A phenylalanine stands near the turn of a β-hairpin in the target, a helix-turn-helix domain-containing protein. The site considered here runs from that hairpin across a neighbouring loop to a helical surface bearing several charged side chains. The binder is a helical miniprotein of 93 residues. Every structure and every outcome described here is a computed prediction, and none is a measurement.

Target sequence: MTRSFNTRANRPTRKSQVLTHLLSGRTLTQGEATVLGYGTRLAARVLDLKRDGHNIQTKMKFDIHGNPYGEYKLLTVKPHQRAA

Starting binder: SIAEFFEAFQKMLKEGKSNYKNFFIELNKKSKKFSPIFTADFLAEIFIKIYEKKGEGALKEAVEIYNALTDDPKEKEEIQEIVADIIEVMEKQ

The two are predicted to dock like this:
């Protein structure tokens, strides 16, 4: 097995990685994005996606030390999406 | 508590009141206890909210206020990158 990675322009952008993650129905935080390789400026990627028209909710949550962090979720409120 | 602090910030923006200096003095004190990743993410959300409500001039003013409170050149560089990302996204439209 060769390495599966192709050097042709097939690297996903951080924006597209974040969108794909959120489209799966999963939430996302900056801590998770860093571990998953989506980069360290998640808030900027989410802002970009919101400007594209994606309905992304930011929920402020708190860790065990009381620190706030943002949790992002793509809201699927459109009635037509349940057929997918 | 940081939760009450963020809620007060959001209320300040919603009501059109902007006292970033006191807010950032308290944030700077609390952020010394936290990892840089949490601080950067939280700052990015704050700066995005300021840009969305008040525009680029207000964002730059807020960044200047926060930078005056920090002594860490690495943090100042990271903040510049956050701000550049925000402006780039907002100007694509």
């Amino acid at each position: 097995m060769t390495r599966s990675f192709n050097t042709r322009a097939n690297r996903p952008t951080r924006k597209s990685q974040v969108l794909t993650h959120l489209l799966s129905g999963r939430t996302l935080t900056q801590g998770e994005a860093t571990v998953l390789g989506y980069g360290t400026r998640l808030a900027a990627r989410v802002l970009d996606l919101k400007r594209d028209g994606h309905n992304i909710q930011t929920k402020m949550k708190f860790d065990i030390h009381g620190n706030p962090y943002g949790e992002y979720k793509l809201l699927t409120v459109k009635p037509h999406q349940r057929a997918a | 508590s940081i939760a009450e602090f963020f809620e007060a910030f959001q209320k300040m923006l919603k009501e059109g009141k902007s006292n970033y200096k006191n807010f950032f003095i308290e944030l700077n004190k609390k952020s010394k206890k936290f990892s840089p990743i949490f601080t950067a993410d939280f700052l990015a959300e704050i700066f995005i909210k300021i840009y969305e409500k008040k525009g680029e001039g207000a964002l730059k003013e807020a960044v200047e206020i926060y930078n005056a409170l920090t002594d860490d050149p690495k943090e100042k560089e990271e903040i510049q990158e956050i701000v550049a990302d925000i402006i780039e996204v907002m100007e694509k439209q």

Each round makes one or more replacements in the binder and compares the result with the reference, the best design up to that point. The first reference is the starting binder, which the prediction cannot place reliably on the target.

Round 1 makes F42L/E81Y, and the variant is a poorer predicted binder. The replacements remove an aromatic ring from the binder's helix 3 and a negative charge from helix 5. Neither design has a dependable position on the target, so contacts cannot explain the difference. The starting binder remains the reference.

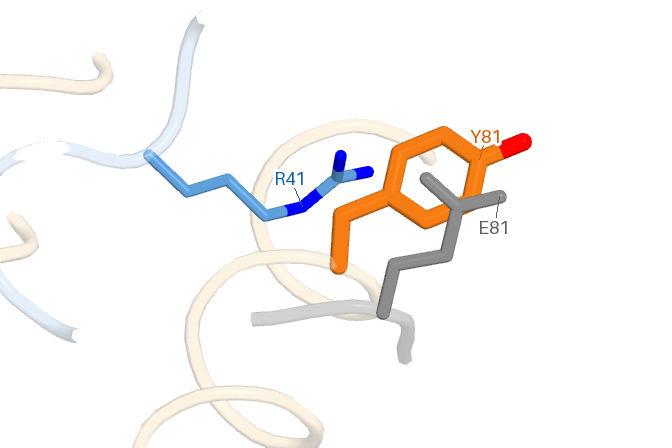
E81Y near target R41, with the old side chain in gray, the new one in orange and target residues in blue. The close-ups each come from a single predicted structure, whose polar contacts are dashed; only those that persist from model to model count as bonds in the text.

In round 2, A3K/F6W/A40E gives stronger predicted binding and becomes the reference. The binder now takes a defined position. On its helix 1, K3 lies against target F62 and W6 against target M60, while E40 on helix 3 forms a salt bridge with target R41. The lysine's hydrocarbon stem and the broad indole ring suit the nonpolar hairpin face, and the glutamate complements the loop arginine. All are plausible contributions, but none is tested alone.

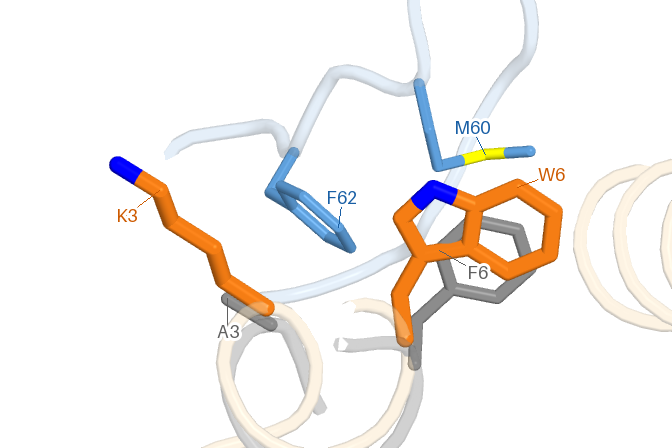
F6W and A3K beside target M60 and F62.

Round 3 brings F42I/I82M, and predicted binding is weaker. In the reference, binder F42 rests on target M60 and P68, and binder I82 on helix 5 lies against target R41. The variant has no reliable placement. Both new side chains are still hydrophobic, which suggests that shape matters at one or both positions. The pair is dropped.

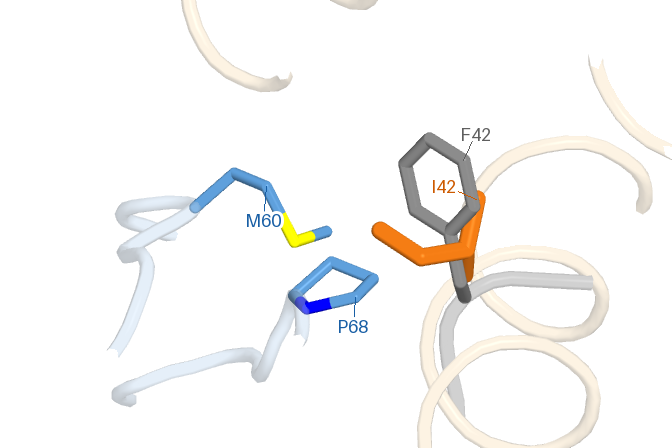
F42I beside target M60 and P68, with the variant laid onto the earlier design's pose.

F38Q, in round 4, makes a better predicted binder and is carried forward. The phenylalanine on helix 3 lies across target N67, P68 and Y69. The glutamine instead hydrogen-bonds to target D63, and binder K33 gains a backbone hydrogen bond with target N67. The hairpin turn is largely polar, so a flexible amide may suit it better than a bulky ring.

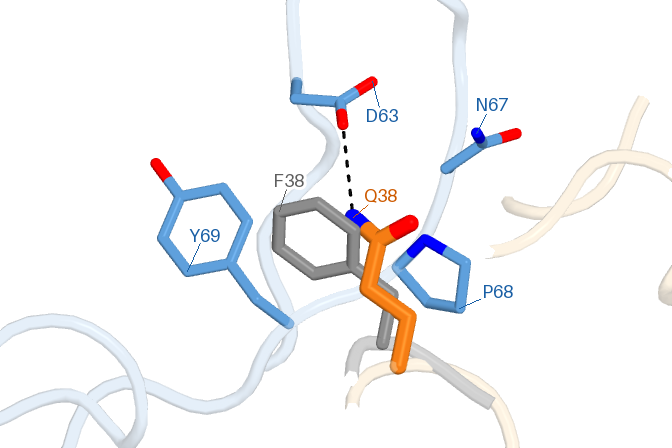
F38Q among target D63, N67, P68 and Y69.

Round 5 tries Q93D, and predicted binding is about the same. The binder's C-terminal glutamine touches target R51 and hydrogen-bonds to it, whereas the aspartate forms a salt bridge with it. At a chain end, probably mobile and well hydrated, one polar interaction may be worth much the same as another. The reference keeps Q93.

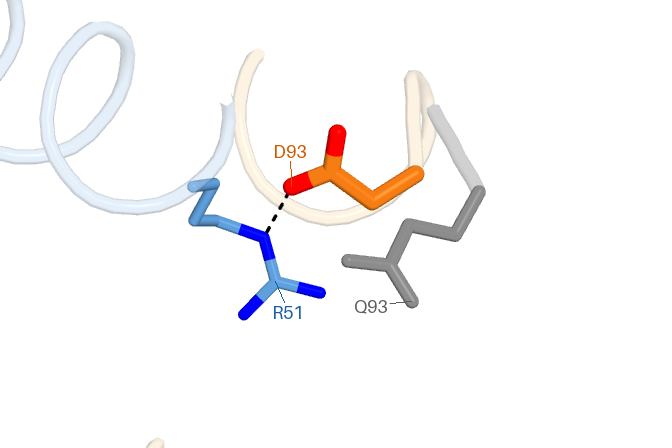
Q93D next to target R51.

With F34N in round 6, the design is a poorer predicted binder. F34, in the loop before the binder's helix 3, covers target N67 and P68. The asparagine stays against N67 and hydrogen-bonds to it, but no longer reaches P68, and the backbone bond between binder K33 and target N67 disappears. The new bond apparently does not repay these losses, and F34 stays.

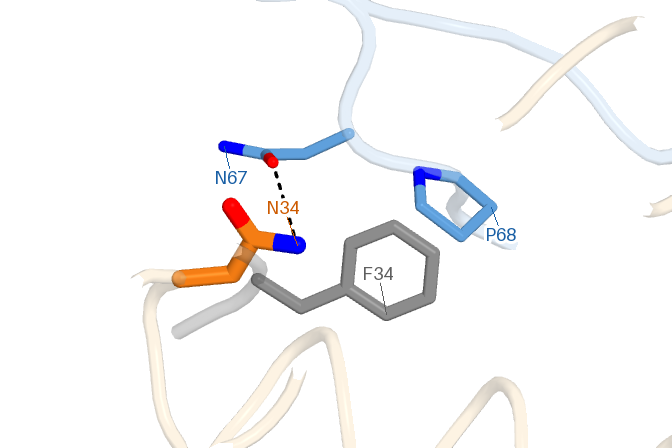
F34N beside target N67 and P68.

Round 7 makes K33M, with essentially no change in predicted binding. Both the lysine and the methionine, on the binder's helix 2, make a backbone hydrogen bond with target N67. A main-chain interaction can survive a change of side chain, which probably explains the tolerance. The reference is unchanged.

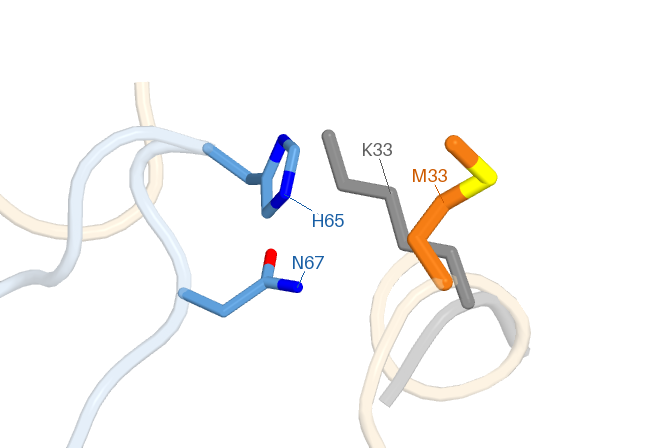
K33M near target H65 and N67.

In round 8, K33R/Q38N/K92Y weakens predicted binding. Binder R33 only grazes target N67, in place of the earlier backbone bond. The shorter amide of binder N38 gives up target D63, settling against N67 and P68 and bonding to the P68 backbone. On helix 5, Y92 escapes the lysine's closeness to the like charge of target K15, but also forfeits its salt bridge with target D48 and merely brushes D48, R51 and D52. Elsewhere, binder F34 leaves target N67, while binder S35 and V89 gain backbone bonds with target N67 and R51, respectively. The cost cannot be assigned to any one replacement, and none is kept.

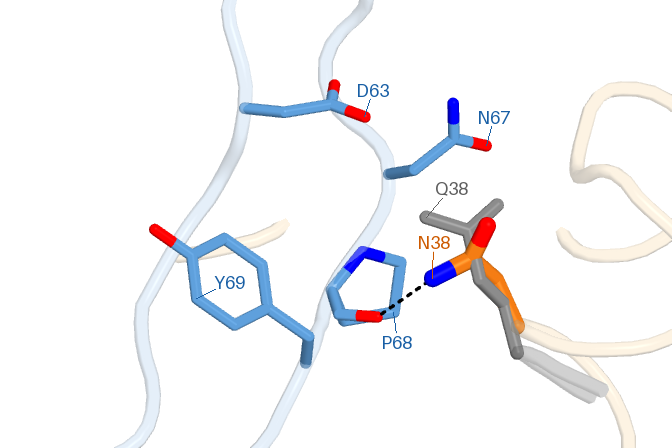
Q38N among target D63, N67, P68 and Y69.

Round 9 combines K3I/F42Y/E45R, and the result is a far poorer predicted binder. In the reference, binder K3 meets target F62 and binder F42 meets target M60 and P68. Binder E45, on helix 3, lies against target A43, M60 and Y72 and hydrogen-bonds to Y72. The variant cannot be placed with confidence and is set aside. A hydroxyl pushed into a nonpolar contact, a charge reversal facing a basic target or the shorter side chain at position 3 could each be responsible.

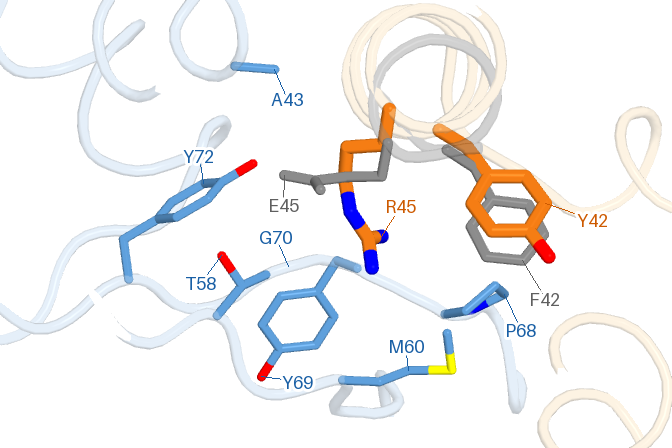
E45R and F42Y with target A43, T58, M60, P68 and Y72.

For I2M/D85R, in round 10, predicted binding is much stronger, and this design becomes the reference. On helix 1, M2 touches target F62 and P68 just as the isoleucine does. The visible change is on helix 5. Binder D85 lies against target R41 and A44 and forms salt bridges with R41 and R45. R85 instead stretches along target A44 and L47 to pair with D48, although it comes close to the like charge of R45.

Helix 3 adjusts too. Binder D41 leaves target Q30 to touch G70 and hydrogen-bond to Y72, while binder E45 loses its own bond to Y72 and gains contact with T58. Binder K33 loses its backbone bond with target N67. Arginine's combination of a long nonpolar stem and a charged tip is an attractive explanation for the gain, but its share cannot be separated from that of M2.

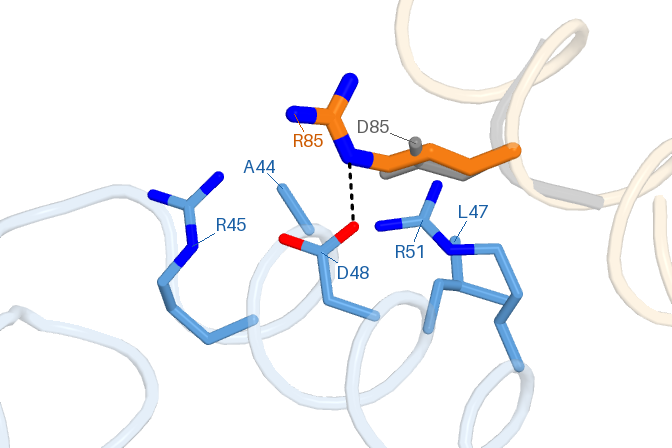
D85R with target A44, R45, L47, D48 and R51, the old binder laid onto the new pose.

Round 11 makes D41Y/F42W/E45S, and predicted binding is much weaker. These positions form the face that helix 3 presents to the target's strands. In the reference, binder D41 bonds to target Y72 and the G70 backbone, F42 sits on target M60 and P68, and E45 lies along target T58 and M60. Enlarging the first two and shortening the third leaves no trustworthy placement, perhaps because the surfaces no longer match. The reference stands.

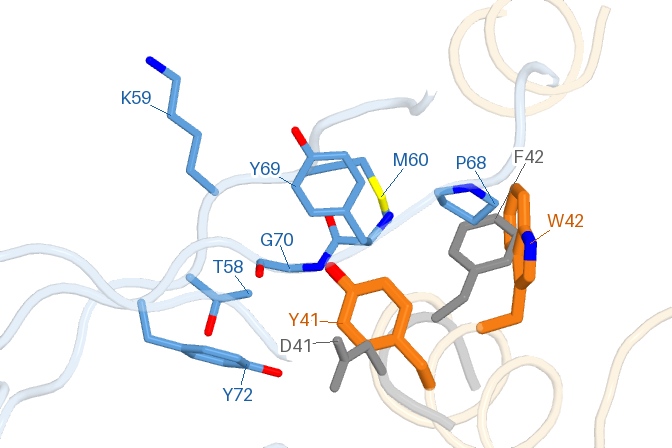
D41Y and F42W with target T58, M60, P68, G70 and Y72.

D41N, the replacement in round 12, yields a far poorer predicted binder. Asparagine is nearly the size of aspartate, yet the binder loses its defined position, and with it the bonds to target G70 and Y72. The amide removes the negative charge and turns one hydrogen-bond acceptor into a donor. The likely inference is that this spot needs the carboxylate itself, which also fits the loss seen with the tyrosine-containing variant. D41 is retained.

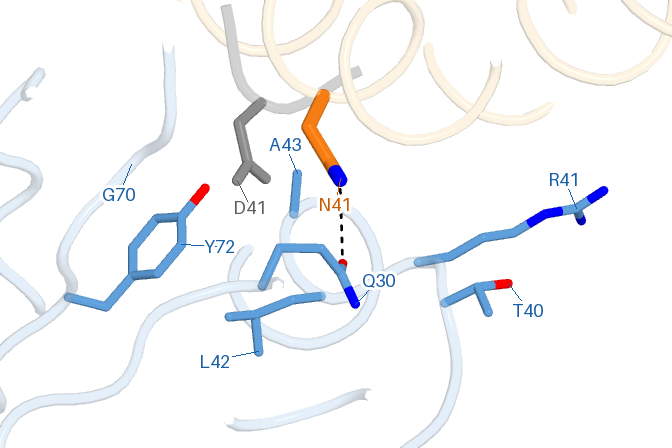
D41N with target Q30, T40, R41, G70 and Y72.

Round 13 introduces L59F, which is a better predicted binder and takes over as the reference. Neither residue, on the binder's helix 4, makes a lasting contact with the target. At the interface, binder D41 comes to rest against target Y69, losing its close packing with G70 and its hydrogen bond to Y72 but keeping the bond to the G70 backbone. These shifts do not clearly explain the gain; the larger ring may act indirectly, through the packing of the binder's own helices.

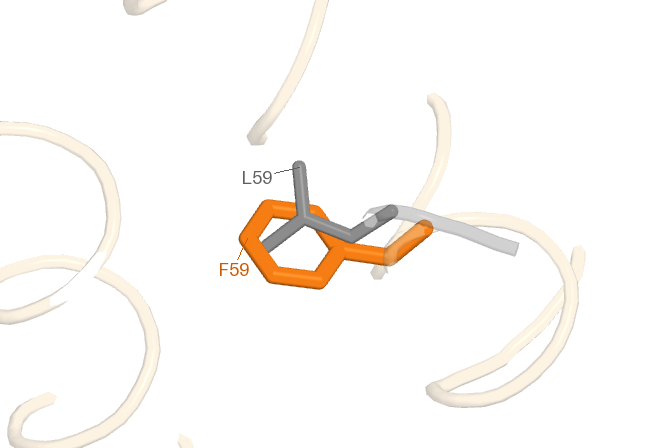
L59F, with no target residue close enough to be drawn.

In round 14, E81M makes predicted binding much weaker. The glutamate on helix 5 forms a salt bridge with target R41. Methionine has similar reach but no charge, and the variant has no dependable placement. Since the replacement is made alone, it points to a real need for the acid in this model, and E81 stays.

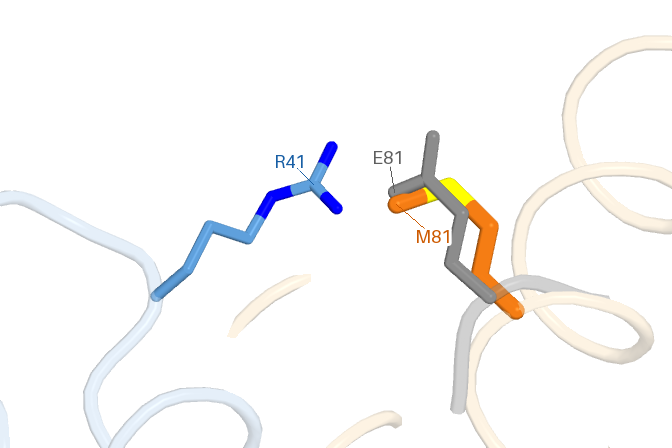
E81M next to target R41.

F34W follows in round 15 and is a much poorer predicted binder. The reference's loop phenylalanine lies against target N67, and with tryptophan the complex is no longer confidently defined. The indole may be too bulky for the space beside the turn. With the smaller, polar asparagine also losing ground, the position seems to favor a nonpolar ring of moderate size, and F34 is kept.

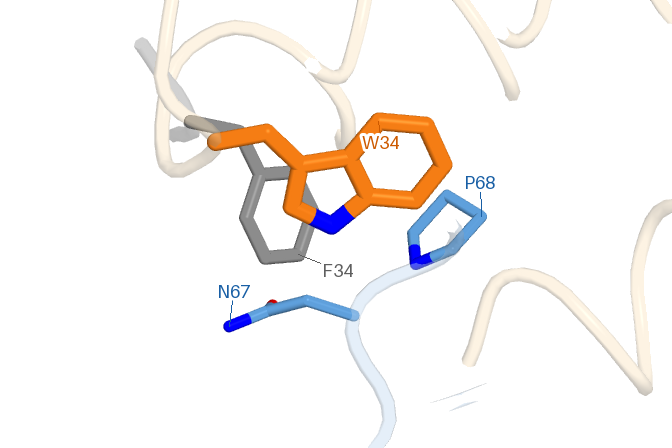
F34W beside target N67 and P68, with the variant laid onto the earlier design's pose.

Round 16 makes V89I, and predicted binding is far weaker. Both side chains, on helix 5, touch target L47, K50 and R51, so the differences lie elsewhere. Binder I82 loses target A43 and A44, and binder R85 loses A44. Binder E40 gains contact with target A43, and binder K92 bonds to the backbone of target R51. The extra carbon may act as a wedge that lifts the middle of helix 5 off the target's alanines. The reference keeps its valine.

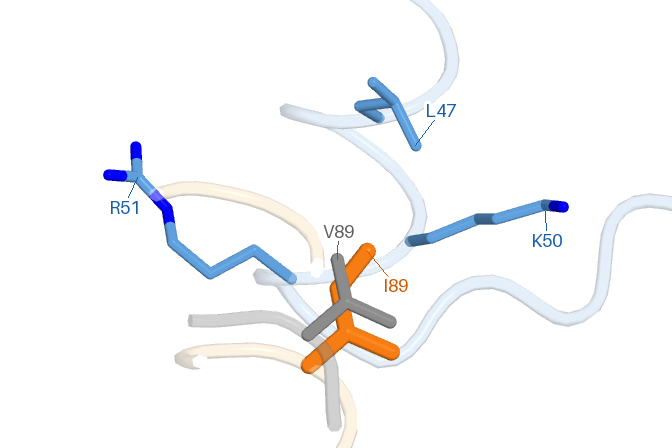
V89I against target L47, K50 and R51.

With K3R/E81R in round 17, the design is a far poorer predicted binder. In the reference, binder K3 rests on target F62 and binder E81 pairs with target R41; the variant has no reliable position. Putting an arginine opposite R41 replaces attraction with likely repulsion, and E81M shows that losing the acid alone is costly. Little can therefore be concluded about K3R, and neither replacement is kept.

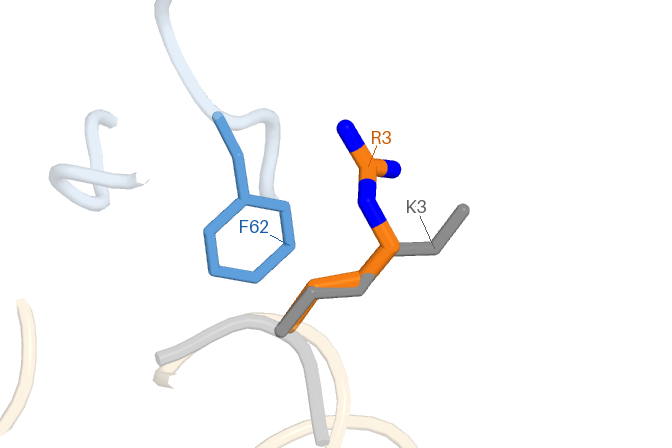
K3R beside target F62.

Round 18 tries I48L, leaving predicted binding about level. Either side chain on helix 3 only skims target L47 and K50, and binder D41 regains contact and a hydrogen bond with target Y72 without evident benefit. A peripheral position seems able to take either isomer, and the reference is unchanged.

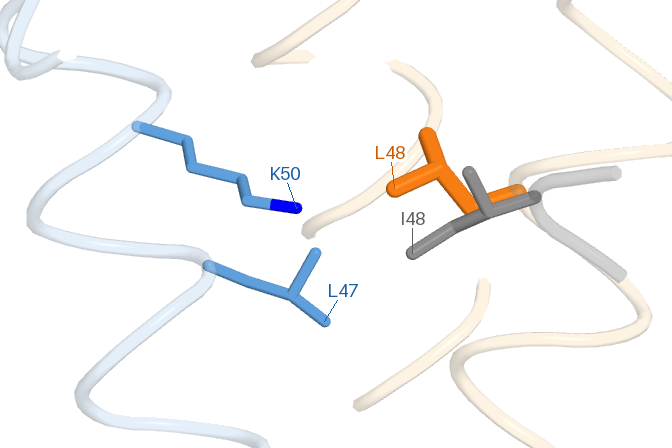
I48L near target L47 and K50.

The best design overall is the reference from round 13, which carries I2M/A3K/F6W/F38Q/A40E/L59F/D85R. It is a far better predicted binder than the start, and its interface is modelled with confidence.

Final binder: SMKEFWEAFQKMLKEGKSNYKNFFIELNKKSKKFSPIQTEDFLAEIFIKIYEKKGEGAFKEAVEIYNALTDDPKEKEEIQEIVARIIEVMEKQ

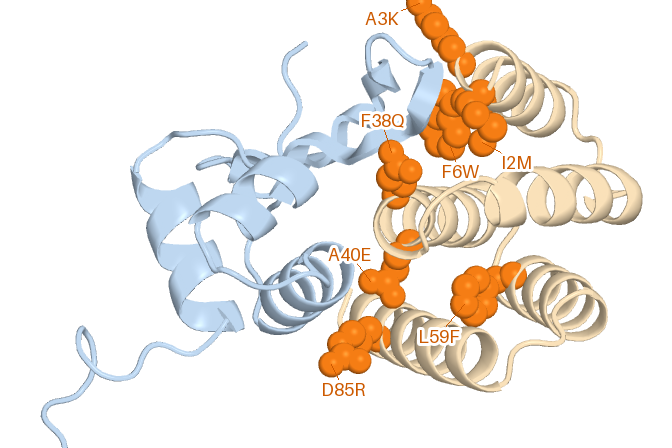
The whole final complex, with the target in pale blue, the binder in pale orange and the side chains that differ from the start as orange spheres.

On the hairpin, the predictions favor nonpolar cover for target M60, F62 and P68, supplied by binder M2, the stem of K3, W6 and F42. Every variant that replaces F42 is a poorer predicted binder, although each carries other changes. Beside target N67, they favor phenylalanine at binder position 34 and glutamine over phenylalanine at 38, even though Q38 no longer bonds to target D63 in the final model. Binder position 41 is best left as aspartate, bonded to the target's G70 backbone, with E45 nearby along target T58 and M60.

Around target R41, the predictions favor acids, at binder position 40 and most clearly at 81. Along the target's helix, they favor close packing by binder I82, I86 and a compact V89 over the stretch from A43 to R51, with binder R85 reaching target D48 and binder E88 pairing with target R51. Away from the interface, phenylalanine is preferred to leucine at binder position 59.

The changes to avoid, on these predictions, are neutralizing binder D41 or E81, enlarging V89, and exchanging F34 for a small polar residue or a larger ring. The conservative-looking D41N and V89I are among the costliest, whereas the replacements K33M, I48L and Q93D at the margins leave predicted binding much as it is.